The binder covers a mixed surface on the B5 domain of the phenylalanine-tRNA ligase beta subunit from Lactobacillus johnsonii: a small hydrophobic patch between two helices, a run of acidic side chains, and a loop bearing a tryptophan. It is a 72-residue minibinder that meets this surface with two helices of its own.

Target sequence: RNPSVVKTTVSYINKVLGTELSRAEMEKIFDQLGFTVAGSEDELVVTIPNRRWDISIPADLVEEVGRIYGYDNLKS

Starting binder: SELERQLRAARAEFMAIQHEKRLILQDLTKQLERAGGERGAEIRREMAAVMQKYFEMTQPVLDRIDRLADQQ

Computed backbone of the complex, before any changes:
């Protein structure tokens, strides 16, 4: 199986979640999940490991960011 | 404000729908890892159906978030 690639933007994720996370903060979250991030500025090109069949569209990445950010935010 | 409340509710609905999708697909992925042949093909078809169903469920919610966010 080939890894899937999902394209989205920092601004889209922030708009859906109502957050103001930086690109770097999103990259850190994706790195924790084992996702590889490319692209520049607002563009996120995210490579998804094969075992994450649940991740295929931008909405899935929005949920992952929101889930991880919410958990980390509660620990603060 | 009422706008902020509606946005918070729509965003929570989106997250709940996505959470349910993730749990279903993660369970199907575990089944797929233990399956092959015809059973594996059946599981992959079920995964595709789940992806389409949840895509359709989230579109009106995302449209509502977009509309409400544009009003701020």
């Amino acid at each position: 199986r080939n890894p899937s690639v999902v394209k989205t933007t920092v601004s889209y994720i922030n708009k859906v979640l109502g957050t103001e996370l930086s690109r770097a903060e999103m990259e850190k979250i994706f790195d924790q999940l084992g996702f590889t991030v490319a692209g520049s500025e607002d563009e996120l090109v995210v490579t998804i490991p094969n075992r994450r069949w649940d991740i295929s569209i931008p909405a899935d990445l929005v949920e992952e960011v929101g889930r991880i950010y919410g958990y980390d935010n509660l620990k603060s | 404000s009422e706008l902020e409340r509606q946005l918070r509710a729509a965003r929570a609905e989106f997250m709940a729908i996505q959470h349910e999708k993730r749990l279903i697909l993660q369970d199907l992925t575990k089944q797929l890892e233990r399956a092959g042949g015809e059973r594996g093909a059946e599981i992959r078809r079920e995964m595709a159906a789940v992806m389409q169903k949840y895509f359709e469920m989230t579109q009106p919610v995302l449209d509502r978030i977009d509309r409400l966010a544009d009003q701020q």

All structures and outcomes here come from computational prediction, with nothing measured in an assay. Each trial alters the template, meaning the best design so far, and is compared with it.

## Trial 1: Both helices

Problem: How does the binder fare with His19→Lys/Leu25→Met/Ala69→Val?

Solution: Predicted affinity rises, and all three changes enter the template. Met25 keeps leucine's contact with target Asp54 and also reaches Trp53. Position 19 still only grazes target Glu63, and position 69 still rests on target Lys15, which loses its salt bridge to binder Asp70. Methionine's reach may help, but its contribution is not isolated.

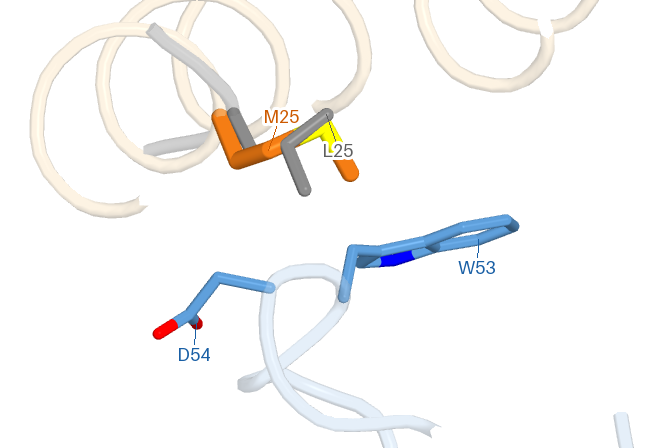
Leu25→Met beside target Trp53 and Asp54, with the old side chain gray, the new one orange and target residues blue. Dashes in these pictures mark polar contacts in a single prediction; some don't hold up in repeat predictions, and the text doesn't count them.

## Trial 2: Arginine by the loop

Problem: What does Met51→Arg do in the binder's second helix?

Solution: Predicted binding is much stronger, so Arg51 is kept. Methionine only brushes target Trp53 and Ser56, whereas arginine hydrogen-bonds to the Trp53 backbone. A long hydrogen-bond donor plausibly anchors this loop.

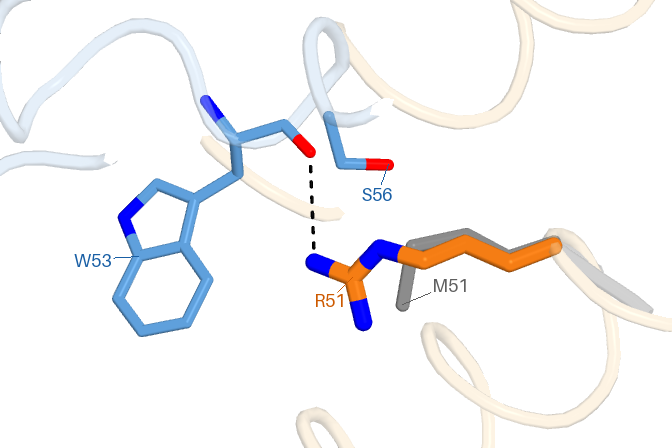
Met51→Arg with target Trp53 and Ser56.

## Trial 3: Methionine at 18

Problem: How does Gln18→Met, in the first helix, compare?

Solution: It scores slightly above the template and is carried forward. Glutamine's hydrogen bonds to target Asp60 and the Ala59 backbone disappear, while methionine lies against Ala59, Asp60 and Glu63. Nonpolar packing seems to repay the lost bonds with a little to spare.

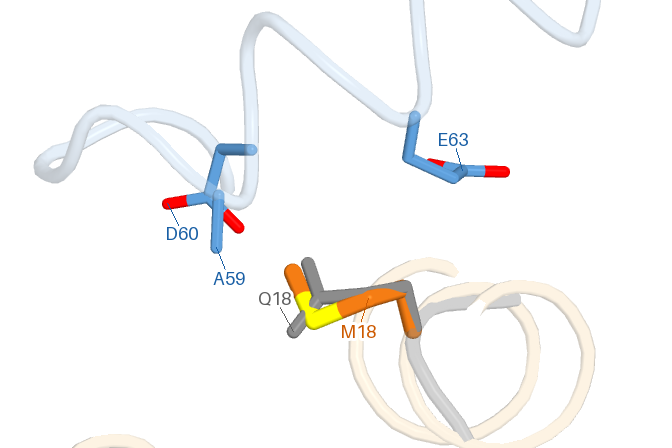
Gln18→Met with target Ala59, Asp60 and Glu63.

## Trial 4: Glutamate at 18

Problem: What follows from Met18→Glu?

Solution: Predicted affinity falls. Glutamate still touches target Ala59 and Glu63, but brings a negative charge close to Asp60. Repulsion is the likely cost, and the template keeps Met18.

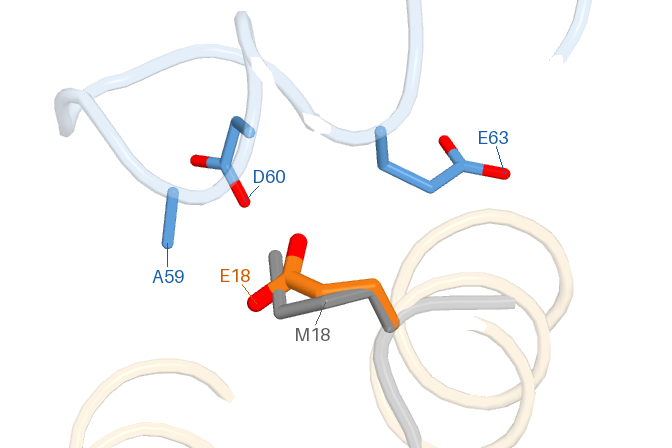
Met18→Glu near target Ala59, Asp60 and Glu63.

## Trial 5: A ring at 29

Problem: What is the effect of Thr29→Tyr in the first helix?

Solution: The change is expected to reduce affinity. Threonine sits against target Trp53, and tyrosine keeps that contact while adding the target's Arg51. The contacts alone do not explain the decline.

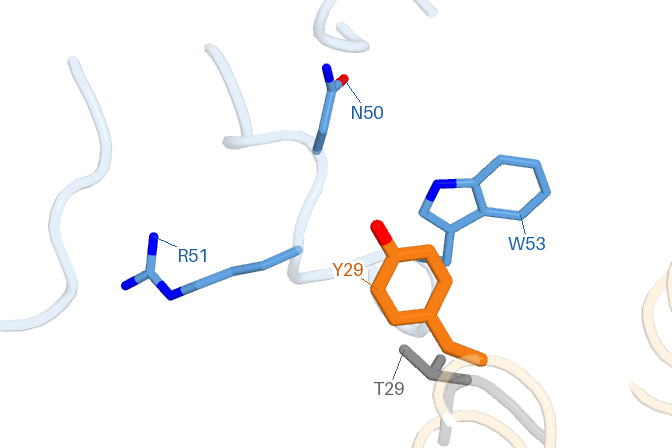
Thr29→Tyr with target Asn50, Arg51 and Trp53.

## Trial 6: Branching at 47

Problem: Does Met47→Ile, in the second helix, make a difference?

Solution: Predicted binding is essentially unchanged, and Met47 stays. Both side chains lean on target Trp53, suggesting that either hydrophobic shape can serve here.

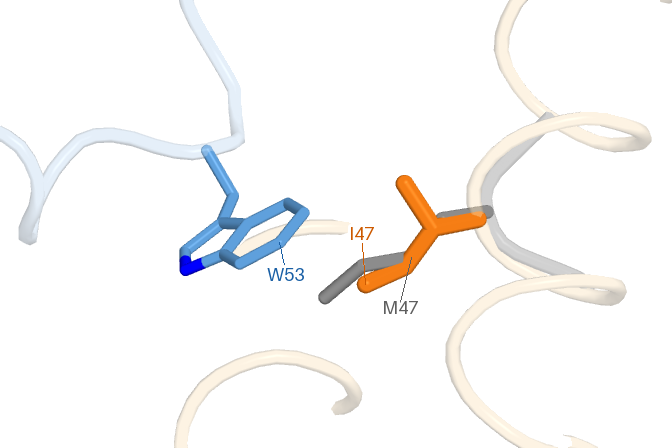
Met47→Ile against target Trp53.

## Trial 7: Positions 15, 26 and 47

Problem: Where does Met15→Ala/Gln26→His/Met47→Asp land?

Solution: It scores below the template. Ala15 gives up methionine's packing against target Glu63 and Gly66, and His26 loses a faint contact with the loop. Asp47 still meets target Trp53, though a carboxylate is generally a poor partner for an aromatic face. Binder Arg22 also loses its salt bridge to target Glu64. Any of these could contribute.

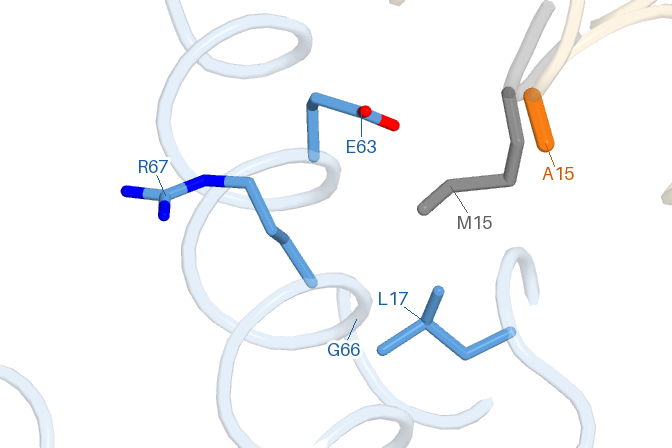
Met15→Ala with target Leu17, Glu63, Gly66 and Arg67.

## Trial 8: Positions 18, 51 and 67

Problem: What happens with Met18→Leu/Arg51→His/Arg67→Ala?

Solution: Predicted affinity holds about level, and the template stands. Leu18 covers the same target residues as methionine. His51 retains the bond to the target's Trp53 backbone, touches Asp54 and hydrogen-bonds to Ser56. Binder position 67 has no lasting contact either way. A level result can conceal offsetting effects.

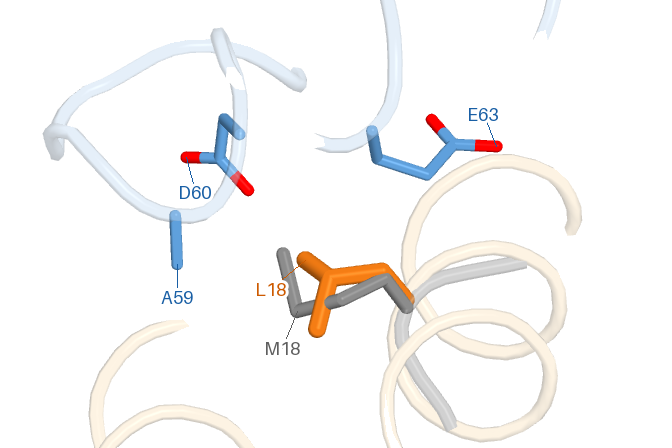
Met18→Leu with target Ala59, Asp60 and Glu63.

## Trial 9: Tryptophan at 62

Problem: How does the interface respond to Leu62→Trp in the second helix?

Solution: Predicted binding is far weaker. Leucine nestles against target Val16, but with tryptophan the binder can no longer be placed reliably. The large ring may not fit, although the uncertain structure cannot confirm that.

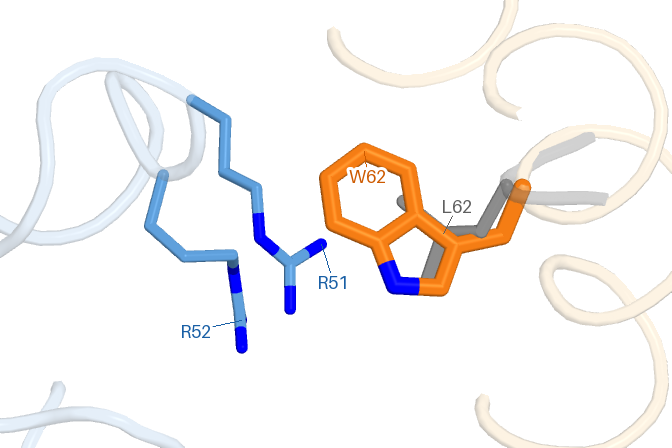
Leu62→Trp, with the old binder overlaid on the new pose and target Arg51 and Arg52 drawn.

## Trial 10: Along the first helix

Problem: What comes of Met15→Leu/Arg22→Tyr/Met25→Tyr?

Solution: Predicted binding is reduced. Tyr22 rests on target Arg67 but forfeits arginine's salt bridges to Glu63 and Glu64. Leu15 keeps target Glu63 and trades Gly66 for Leu17 and Tyr71, while Tyr25 keeps methionine's partners. Binder Arg51 also loses its bond to the loop. The missing polar contacts are plausible causes, but no single change can be blamed.

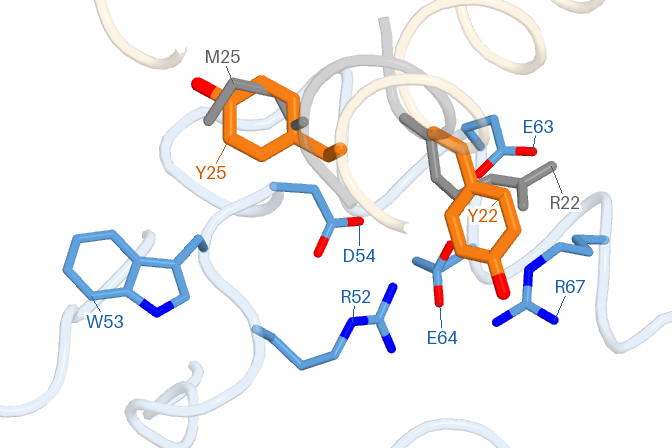
Arg22→Tyr/Met25→Tyr with target Trp53, Asp54, Glu63, Glu64 and Arg67.

## Trial 11: Positions 25, 41 and 51

Problem: Does Met25→Phe/Ala41→Glu/Arg51→His shift the prediction?

Solution: It scores about even with the template and is not adopted. Like methionine, Phe25 lies against target Trp53 and Asp54, and position 41 stays off the interface. His51 again preserves the backbone bond and adds target Asp54 and Ser56.

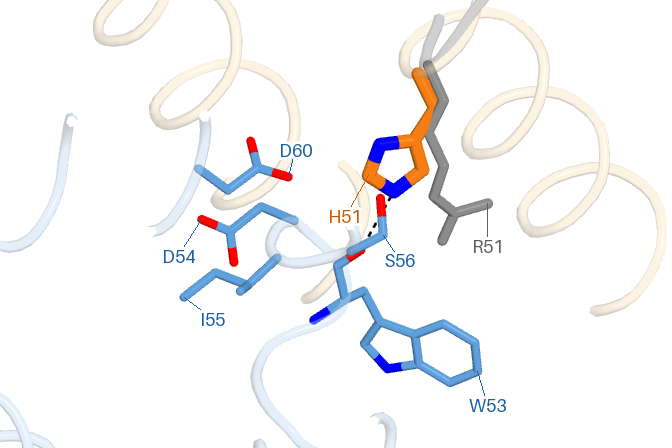
Arg51→His with target Trp53, Asp54 and Ser56.

## Trial 12: Histidine at 51

Problem: What does Arg51→His do by itself?

Solution: Predicted affinity falls. Histidine keeps the bond to the target's Trp53 backbone, touches Asp54 and Ser56, and hydrogen-bonds to Ser56, so lost contacts are no explanation. Arginine's positive charge may suit this acidic neighborhood, and the accompanying changes may have masked its loss earlier.

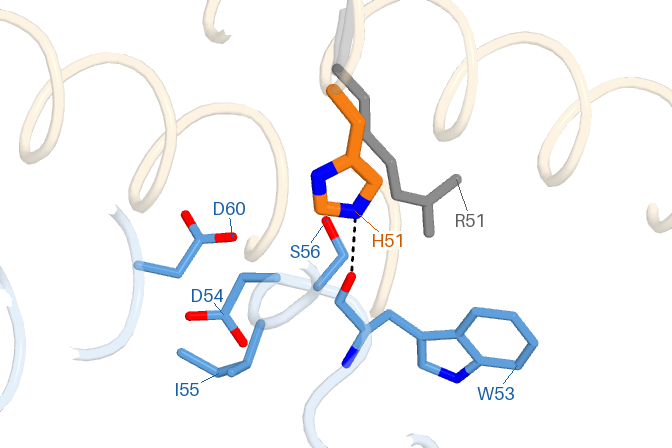
Arg51→His beside target Trp53 through Ser56, and Asp60.

## Trial 13: Tryptophan at 19

Problem: How does Lys19→Trp fare at the edge of the interface?

Solution: Predicted binding is weaker. Lysine only skims target Glu63, while tryptophan gains a backbone hydrogen bond with it. However, binder Arg22 loses its salt bridge to target Glu64, and binder Thr29 leaves target Trp53. The bulky ring may unsettle contacts elsewhere.

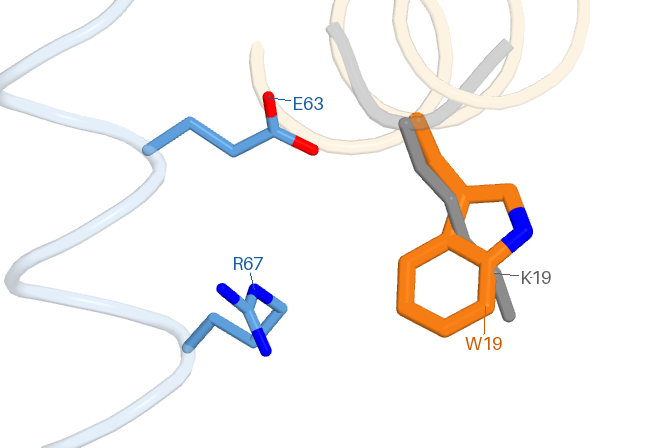
Lys19→Trp with target Glu63 and Arg67.

## Trial 14: Positions 25, 26 and 66

Problem: What results from Met25→Phe/Gln26→Ala/Asp66→Glu?

Solution: Predicted affinity barely moves, leaving the template as it is. Phe25 maintains the loop packing, and Ala26 sheds only glancing contacts with target Arg52 and Asp54. Glu66 preserves the salt bridge to target Lys15 and adds some packing there. The main interactions survive, which fits the result.

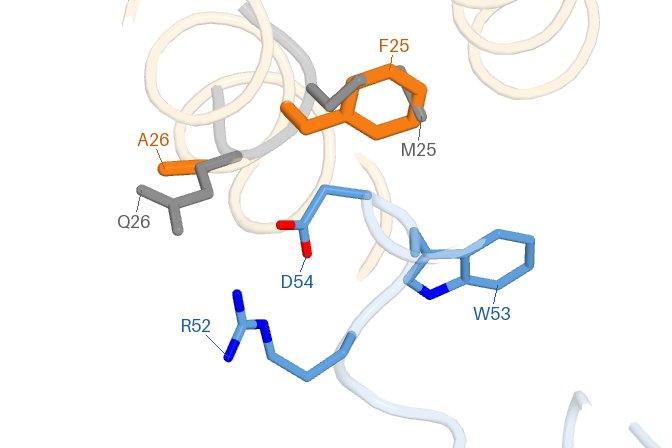
Met25→Phe/Gln26→Ala with target Arg52, Trp53 and Asp54.

## Trial 15: Aspartate at 18

Problem: How does Met18→Asp compare?

Solution: It scores far below the template. Methionine's fit against target Ala59, Asp60 and Glu63 gives way to a complex too uncertain to interpret. As with glutamate, charge repulsion is a likely cause, perhaps compounded by a shorter side chain that packs less.

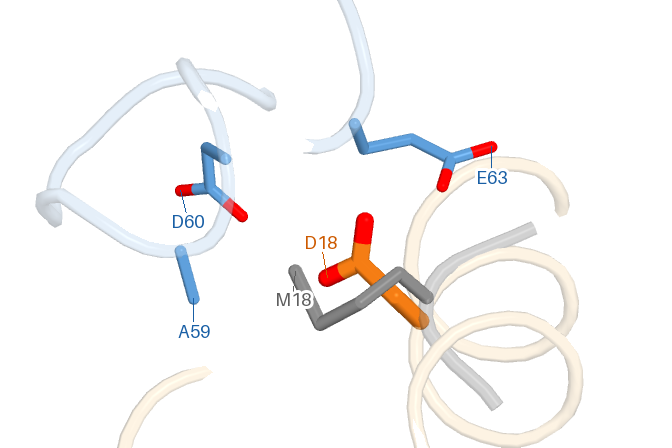
Met18→Asp with target Ala59, Asp60 and Glu63.

## Trial 16: Positions 26, 51 and 66

Problem: What does Gln26→Ala/Arg51→His/Asp66→Glu bring?

Solution: The combination is expected to reduce affinity. Ala26 loses touch with the loop, His51 bonds to target Trp53 and Ser56, and Glu66 still pairs with target Lys15. Binder Arg22 and Thr29 lose target Glu64 and Trp53, respectively. The decline echoes that of histidine alone, though the other changes may contribute.

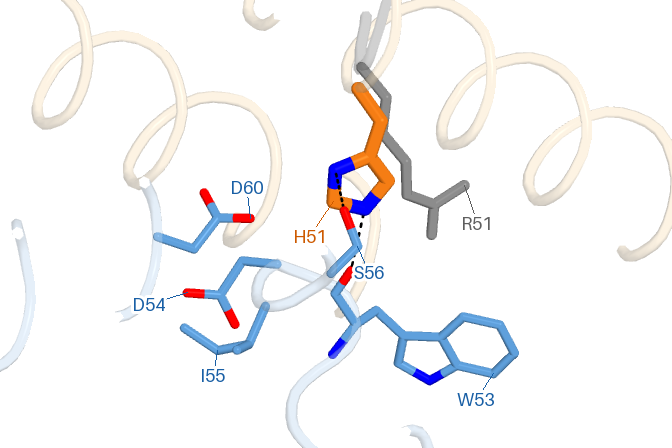
Arg51→His near target Trp53, Asp54 and Ser56.

## Trial 17: Phenylalanine at 25

Problem: What is the effect of Met25→Phe alone?

Solution: Predicted binding is about the same, so Met25 remains. Both residues cover target Trp53 and Asp54, and an aromatic ring apparently offers no advantage over the flexible chain.

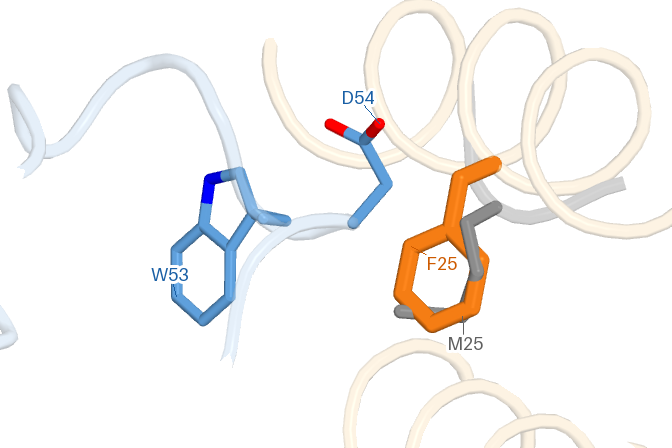
Met25→Phe against target Trp53 and Asp54.

## Trial 18: A hydroxyl at 14

Problem: What happens with Phe14→Tyr in the first helix?

Solution: Predicted affinity falls sharply. Tyrosine keeps phenylalanine's contacts with target Val16, Ala59 and Val62, and even hydrogen-bonds to the Ala59 backbone. The contacts show no obvious fault, but fitting a hydroxyl into this hydrophobic patch may cost more than the bond returns.

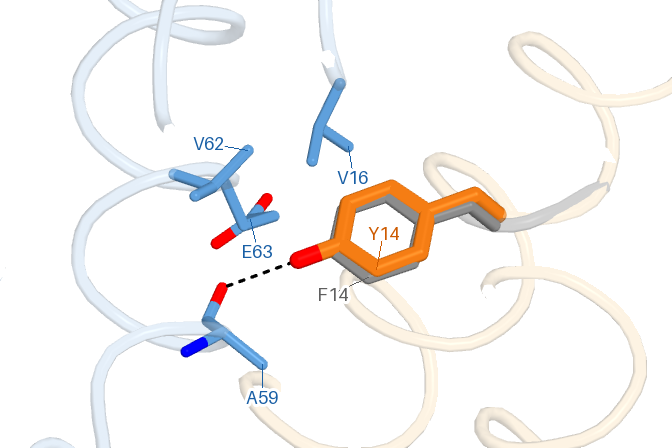
Phe14→Tyr with target Val16, Ala59, Val62 and Glu63.

## What this target wants

The best design comes from trial 3. It carries Gln18→Met/His19→Lys/Leu25→Met/Met51→Arg/Ala69→Val, and its predicted binding is far stronger than that of the starting binder.

Final binder: SELERQLRAARAEFMAIMKEKRLIMQDLTKQLERAGGERGAEIRREMAAVRQKYFEMTQPVLDRIDRLVDQQ

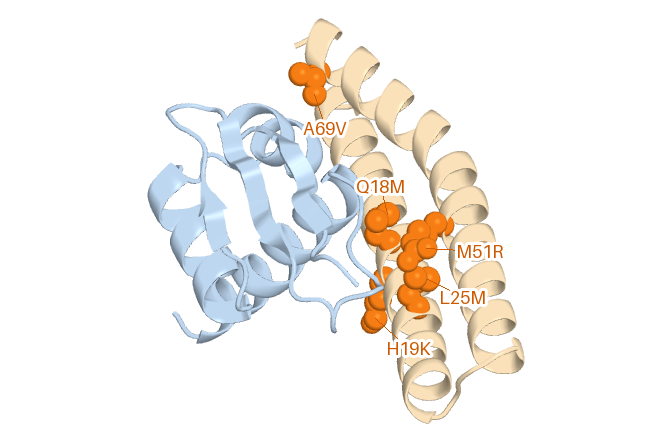
The final complex, with the target pale blue, the binder pale orange and side chains that differ from the start as orange spheres.

On the hydrophobic patch around target Val16, the predictions favor nonpolar side chains of the existing size, Phe14 and Leu62 on the binder. Along the target's acidic helix, they favor an uncharged residue at binder position 18, with methionine slightly ahead of glutamine. The best design also pairs binder Lys21 and Arg22 with the acids there, though neither is tested alone.

At the target's Trp53 loop, the predictions favor arginine at binder position 51, the largest single gain. Hydrophobic packing nearby is more forgiving, with methionine or phenylalanine at binder position 25 and methionine or isoleucine at 47.

The predictions argue against giving the binder an acid at 18, tyrosine at 14 or 29, tryptophan at 19 or 62, or histidine alone at 51. Several of these add contacts and still score lower, so judge each new contact by its chemistry and by what it displaces.